Tuning a nanobody against a heavy-metal-associated domain

The target, from a bacterial heavy-metal-associated domain-containing protein: MKENNISRYAEKKENALMETVVLKVSGMETEKDPKKVRRAAKQFEGVSKVTVNQETGEVEVGFEPPATLNVIKLAIEEEGFTVSE

The starting nanobody: QVQLQESGGGLVQPGGSLRLSCAASGLISIFNRMSWYRQAPGKERELVATTYAGGVPSQYADSVKGRFTISRDNAKNTVSLQMNSLKPEDTAVYYCNLRDYTDYSVNNYWGQGTQVTVSS

A model of the two together, with the target as the first chain:
């Protein structure tokens, strides 16, 4: 169990650098749009998790440096979607 | 300031192959994507293929899937498009595009274009 605790500490330290944000994204009208949003958000180094709920427009993004929330928002907007808080 | 230089266009018979290359010079952020577009006479410019810096799979227009392959050499800041089984409908000027993202803006850079002609 002692080695297992060391592994969990390393995982917690790595995850402590990660941020998770839920974005409100509108304009996802077709079945293909969630995949476009997910792909746009994941294209950057540091983005580890993107979960899209097309029905609510909520997009959960997990990321860490070098990725930033602003470049993720810009990438989603460049695909033709609107991102709000 | 970024500059893009395309090469590899030319005249080829139907069923033939060509390989396009695009070399990027200048300062590019780590947040970027590179794409190939094409424009035939009298038509709007259309996306052909996109490759991403991250681990996301490359994307292709339906009309070229299975025939074209986009690839990227990060050490040389070069994107390539391998075009196999070429058809007359592939005749167009092919443009390299770089989208470079910052926290404040997206900058789009375009090459000069290279002509691909598929004709017997």
């Amino acid at each position: 169990m002692k080695e297992n605790n060391i592994s969990r500490y390393a995982e917690k330290k790595e995850n402590a650098l990660m941020e998770t944000v839920v974005l409100k994204v509108s304009g996802m009208e077709t079945e293909k749009d969630p995949k476009k949003v997910r792909r746009a958000a994941k294209q950057f180094e540091g983005v580890s998790k993107v979960t899209v709920n097309q029905e609510t427009g909520e997009v959960e993004v997990g990321f860490e440096p070098p990725a930033t929330l602003n470049v993720i928002k810009l990438a989603i907007e460049e695909e033709g979607f609107t991102v709000s808080e | 300031q970024v500059q893009l230089q395309e090469s590899g266009g030319g005249l080829v018979q139907p069923g033939g192959s060509l390989r396009l290359s695009c070399a990027a010079s200048g300062l590019i952020s780590i947040f970027n994507r590179m794409s190939w577009y094409r424009q035939a006479p009298g038509k709007e410019r259309e996306l052909v293929a996109t490759t991403y810096a991250g681990g996301v799979p490359s994307q292709y227009a339906d009309s070229v899937k299975g025939r074209f392959t986009i690839s990227r050499d990060n050490a040389k800041n070069t994107v390539s498009l391998q075009m196999n089984s070429l058809k007359p409908e592939d005749t167009a000027v092919y443009y390299c595009n770089l989208r470079d993202y910052t926290d404040y803006s997206v900058n789009n850079y375009w090459g000069q274009g290279t002509q691909v002609t598929v004709s017997s």

The site spans two helical stretches of the target, one bearing Arg39, Lys42 and Gln43, the other Asn70, Val71, Leu74, Ala75, Glu78 and Glu79. Loops add Phe44, Glu45, Pro66, Ala67 and Thr68. Residues are numbered sequentially along each chain, without an antibody scheme, and every mutation is in the nanobody. All structures and effects on binding here are computed, not measured.

What does Arg33 to Thr do in CDR1? It brings a predicted gain and becomes the running best. Arg33 forms a salt bridge with the target's Glu79, whereas threonine hydrogen-bonds to the target's Gln43. A short polar group may fit better than a long charged one, even at the cost of an ion pair.

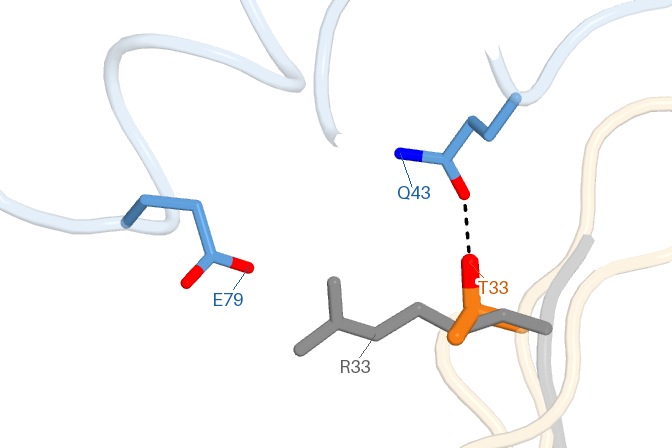
Arg33 to Thr near Gln43 and Glu79, with the old side chain gray, the new one orange and target residues blue. Here and below, any dashes link polar atoms that lie close in one sampled model; some don't hold up in repeat predictions, and the text doesn't count them.

How does Phe31 to Leu fare, also in CDR1? It scores level with the running best and is not kept. Leucine retains the ring's contacts with the target's Phe44, Pro66 and Val71 but misses Ala67, while the nanobody's Tyr101 gains contact with Val71. An aromatic ring seems dispensable here.

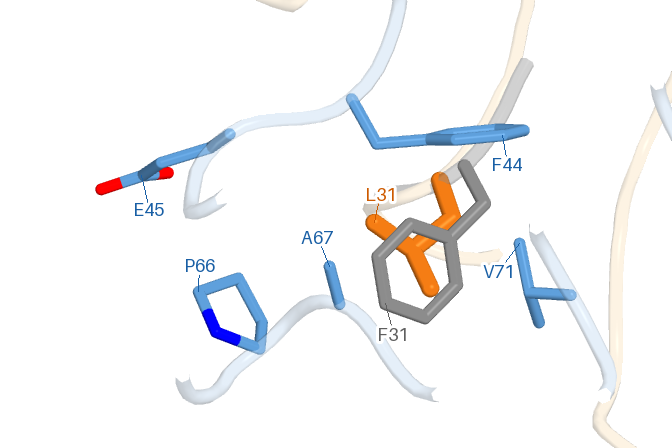
Phe31 to Leu among target residues Phe44, Pro66, Ala67 and Val71.

What follows from Tyr52 to Asn in CDR2? The variant is predicted to bind more weakly. Tyrosine lies against the target's Arg39 and Gln43, but asparagine reaches only Gln43. The nanobody's Thr33 and Gly54 also lose their hydrogen bonds to Gln43, suggesting that the ring supports its neighbors.

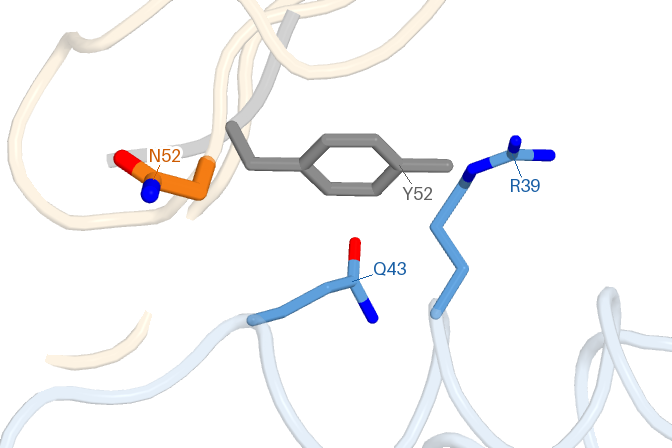
Tyr52 to Asn beside the target's Arg39 and Gln43.

Does Ser105 to Leu matter in CDR3? The prediction is essentially unchanged, so serine stays. Both side chains only graze the target's Leu74, and the added hydrophobic bulk finds no real surface to cover.

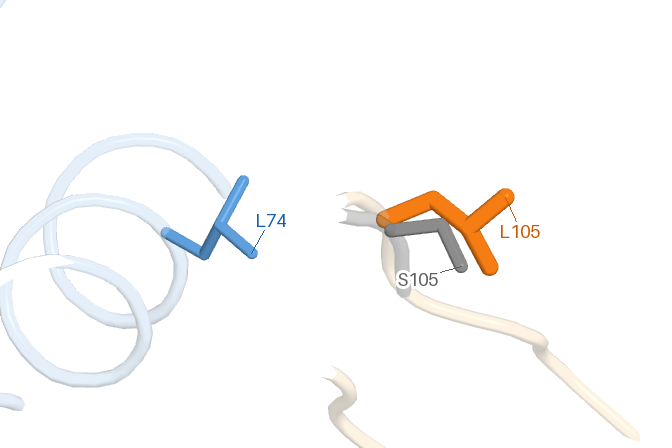
Ser105 to Leu near the target's Leu74.

What about Thr33 to Trp? The predicted loss is large. Threonine hydrogen-bonds to the target's Gln43, while the tryptophan variant cannot be placed reliably. Crowding by the big ring is plausible, though no trustworthy contacts confirm it.

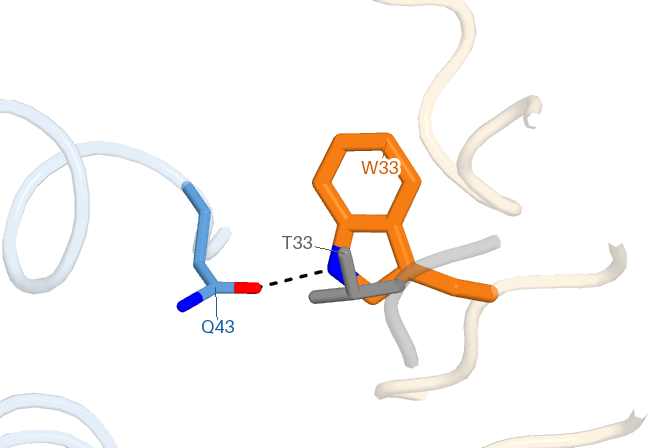
Thr33 to Trp with the target's Gln43.

How does Val106 to Ile compare in CDR3? It underperforms in silico. Both residues rest against the target's Leu74 and Glu78, but the nanobody's Asn108 loses a hydrogen bond to Glu78 and its Asp103 stops packing against the target's Thr68. The extra carbon may nudge the loop out of position.

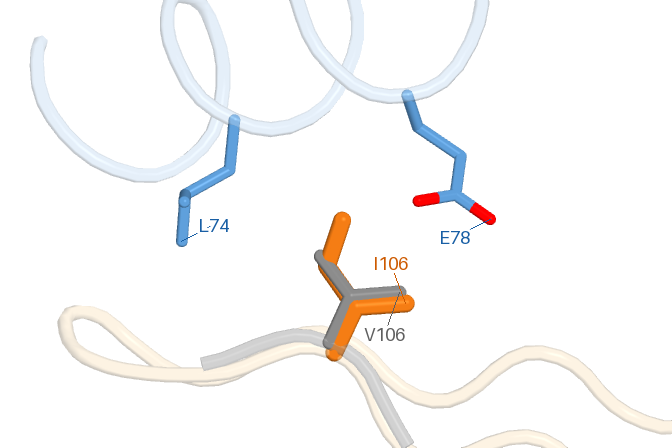
Val106 to Ile against the target's Leu74 and Glu78.

What happens with Tyr101 to Ser, in the same loop? It scores far below the running best. Tyrosine covers the target's Phe44, Leu74 and Ala75, and with serine no dependable binding arrangement emerges. So small a residue presumably leaves this hydrophobic patch unfilled.

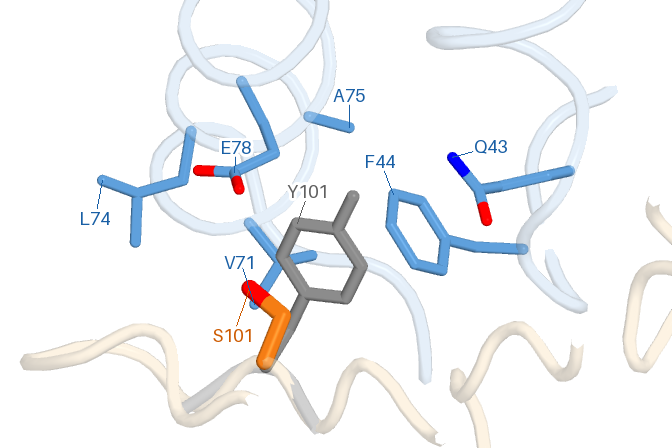
Tyr101 to Ser, laid onto the earlier pose, near the target's Phe44, Leu74 and Ala75.

And Gly54 to Ala in CDR2? It is neutral in silico and is not adopted. Glycine makes a backbone-to-backbone hydrogen bond with the target's Gln43, while alanine only brushes the stretch from Lys42 to Glu45. The contacts do not explain why losing that bond costs nothing apparent.

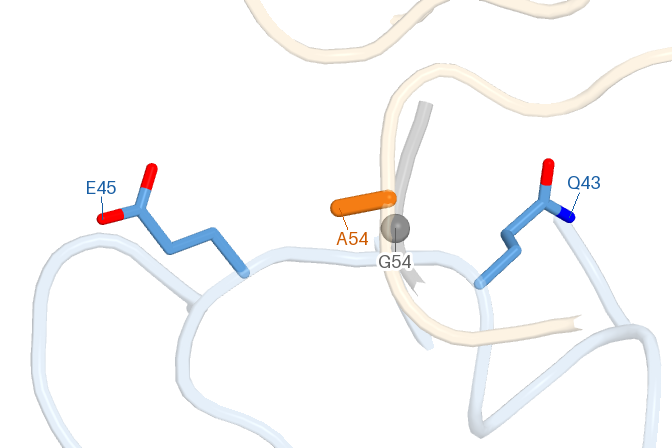
Gly54 to Ala near the target's Gln43 and Glu45.

Where does Tyr52 to Ser lead? It gives a predicted loss. Serine gives up the target's Arg39 and scarcely reaches Gln43. As with asparagine, the nanobody's Thr33 and Gly54 lose their hydrogen bonds and its Val56 leaves the target's Lys42. Both results point to a need for tyrosine's broad surface.

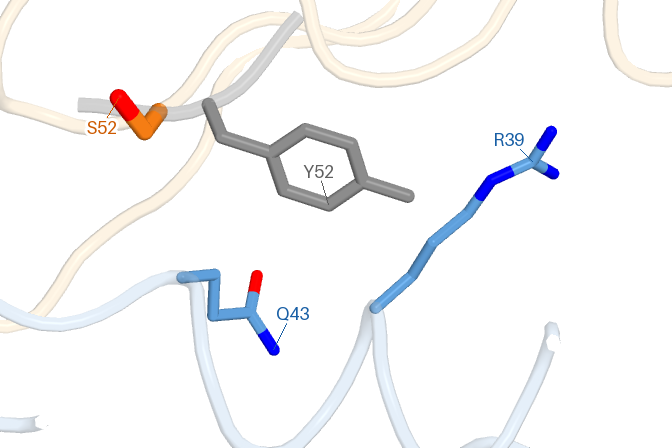
Tyr52 to Ser with the target's Arg39 and Gln43.

What is the effect of Pro57 to Leu in CDR2? It is predicted to destabilize the complex severely. Proline only skims the target's Arg39, and leucine its Lys42. However, the nanobody's Gly54 loses its backbone bond and Val56 comes away from Lys42 and Gln43, which a new hydrogen bond from Asp103 to the target's Asn70 does not offset. Proline's rigid ring probably holds the loop in shape.

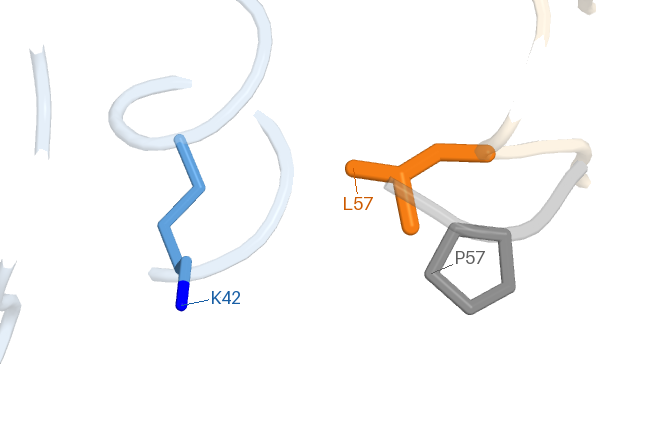
Pro57 to Leu near the target's Lys42.

How does Gln59 to Tyr turn out, further along CDR2? It scores below the running best. Glutamine lies against the target's Arg39 and hydrogen-bonds to it, but tyrosine makes no lasting contact. The nanobody's Gly54 and Val56 lose contacts too, so the flexible amide may help seat the loop.

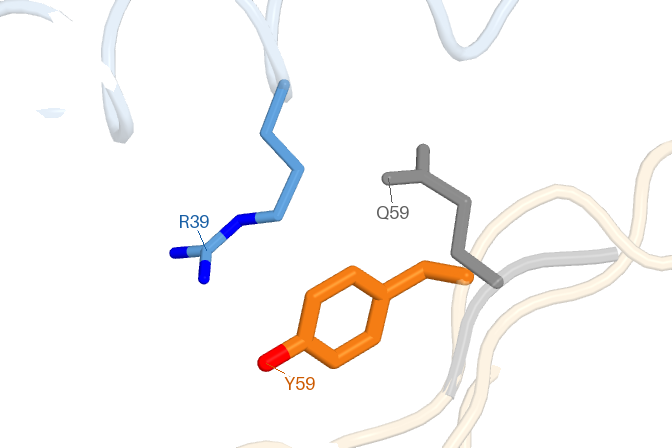
Gln59 to Tyr near the target's Arg39, with the old binder laid onto the new pose.

Does Asp103 to Ser change anything in CDR3? Predicted binding holds steady, and aspartate is retained. Aspartate hydrogen-bonds to the target's Thr68 and touches Asn70, whereas serine sits loosely near Asn70 and Leu74. That hydrogen bond may be worth little, as is common where water competes.

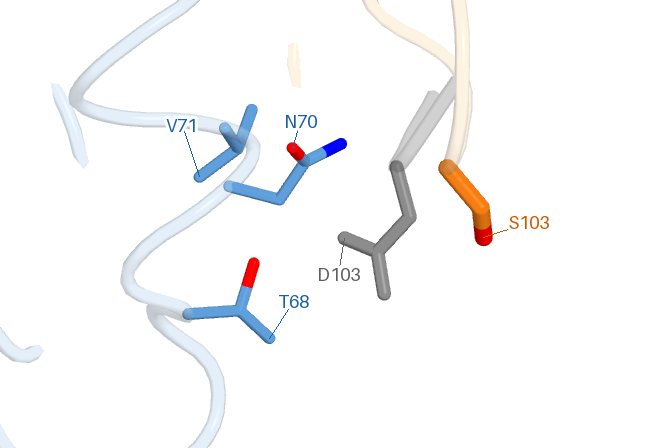
Asp103 to Ser near the target's Thr68, Asn70 and Val71.

What comes of Ile30 to Arg in CDR1? The two score alike, so isoleucine remains. Each leans on the target's Pro66, a contact that arginine's carbon chain can apparently supply equally well.

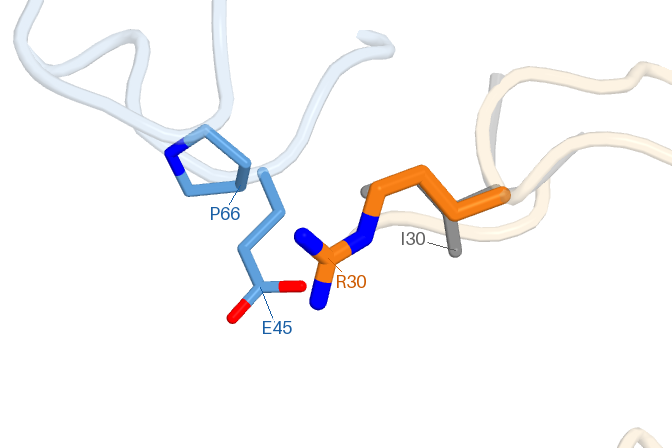
Ile30 to Arg beside the target's Glu45 and Pro66.

How does Val56 to Ile perform in CDR2? It is predicted to bind more tightly and joins Thr33 in the running best. Both side chains contact the target's Arg39, Lys42 and Gln43, so no new partner explains the gain. Those polar residues have nonpolar stems, which isoleucine may cover more fully.

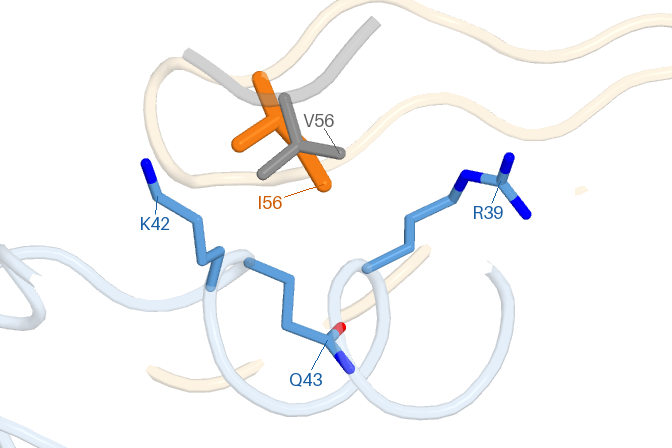
Val56 to Ile against the target's Arg39, Lys42 and Gln43.

What does Tyr101 to Asn yield? The result is a steep predicted loss. The ring over the target's Phe44, Leu74 and Ala75 is gone, and the modelled placement becomes unreliable. Like serine, asparagine is probably too small and polar for this patch.

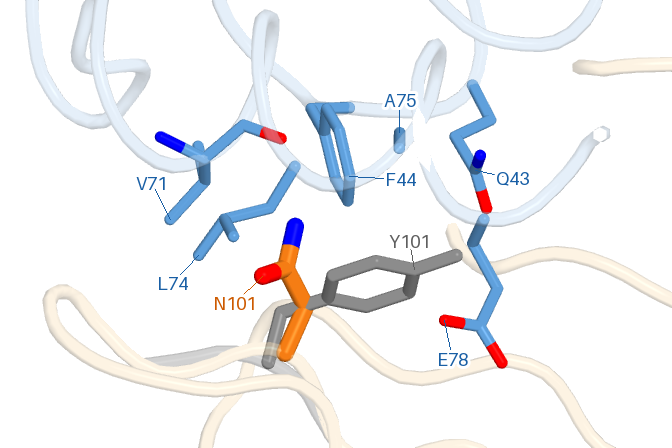
Tyr101 to Asn, laid onto the earlier pose, near the target's Phe44, Leu74 and Ala75.

And Tyr101 to Arg? It underperforms badly in silico. Arginine still reaches the target's Phe44 and forms a salt bridge with Glu78, but abandons Leu74 and Ala75. The nanobody's Arg99 also loses its salt bridge with Glu79, and Asn108 its hydrogen bond to Glu78. Length and charge seem unable to replace a ring on this nonpolar surface.

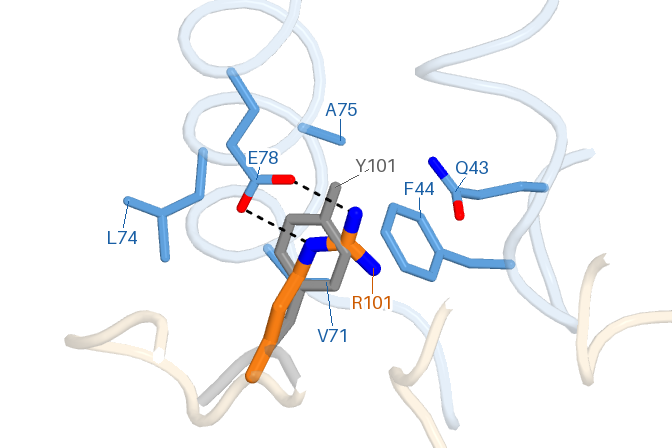
Tyr101 to Arg among the target's Phe44, Leu74, Ala75 and Glu78.

What happens with Phe31 to Asn? It is predicted to stabilize the complex and is carried forward. Asparagine keeps contact with the target's Phe44 and trades packing against Pro66, Ala67 and Val71 for a hydrogen bond to the Pro66 backbone. The nanobody's Tyr101 gains contact with the target's Gln43, while Arg99 and Asn108 lose their links to Glu78. Since leucine made no difference, the new hydrogen bond is a likelier cause than smaller size alone.

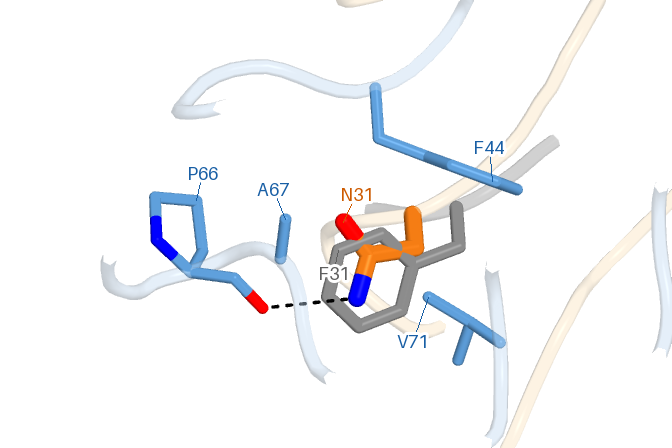
Phe31 to Asn among the target's Phe44, Pro66, Ala67 and Val71.

How does Asn31 to Gln compare? It scores below the running best, so asparagine stays. Glutamine still touches the target's Phe44, but now lies against Glu45 and bonds to that backbone instead of Pro66's. One extra carbon seems to carry the amide to a less useful partner.

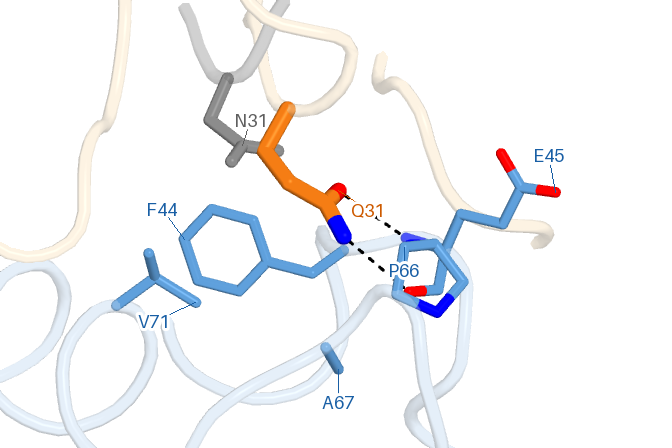
Asn31 to Gln near the target's Phe44, Glu45 and Pro66.

The overall best combines Phe31 to Asn, Arg33 to Thr and Val56 to Ile. It scores far above the starting nanobody, with a confidently predicted interface.

Its sequence: QVQLQESGGGLVQPGGSLRLSCAASGLISINNTMSWYRQAPGKERELVATTYAGGIPSQYADSVKGRFTISRDNAKNTVSLQMNSLKPEDTAVYYCNLRDYTDYSVNNYWGQGTQVTVSS

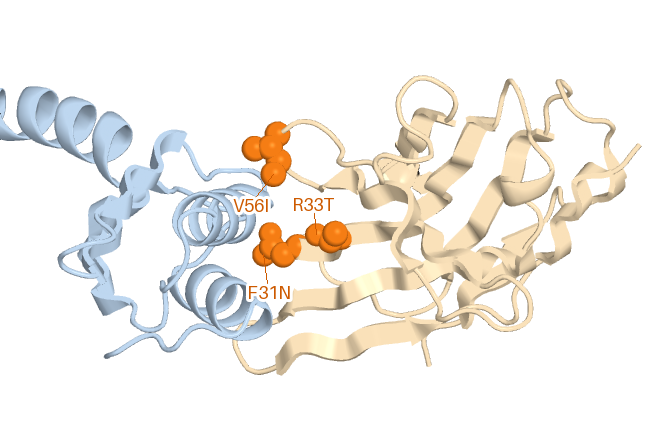
The final complex, with the target pale blue, the nanobody pale orange and the changed side chains as orange spheres.

What does this target want from a binder? The predictions favor Tyr101 over the target's hydrophobic patch of Phe44, Val71, Leu74 and Ala75, with compact Val106 alongside. Against the helix bearing Arg39, Lys42 and Gln43, they favor aromatic Tyr52, hydrophobic Ile56 and the amide of Gln59, with Pro57 probably shaping the loop. In CDR1 they favor short polar residues, Thr33 bonding to the target's Gln43 and Asn31 to its Pro66 backbone.

Nanobody positions 30, 54, 103 and 105 tolerate the one substitution tried at each. The predictions argue against small polar residues at 52 or 101, extra bulk at 33, 59 or 106, a longer amide at 31 and loss of the proline at 57. They also give no advantage to arginine at 33 or 101, despite its salt bridges to the target's glutamates.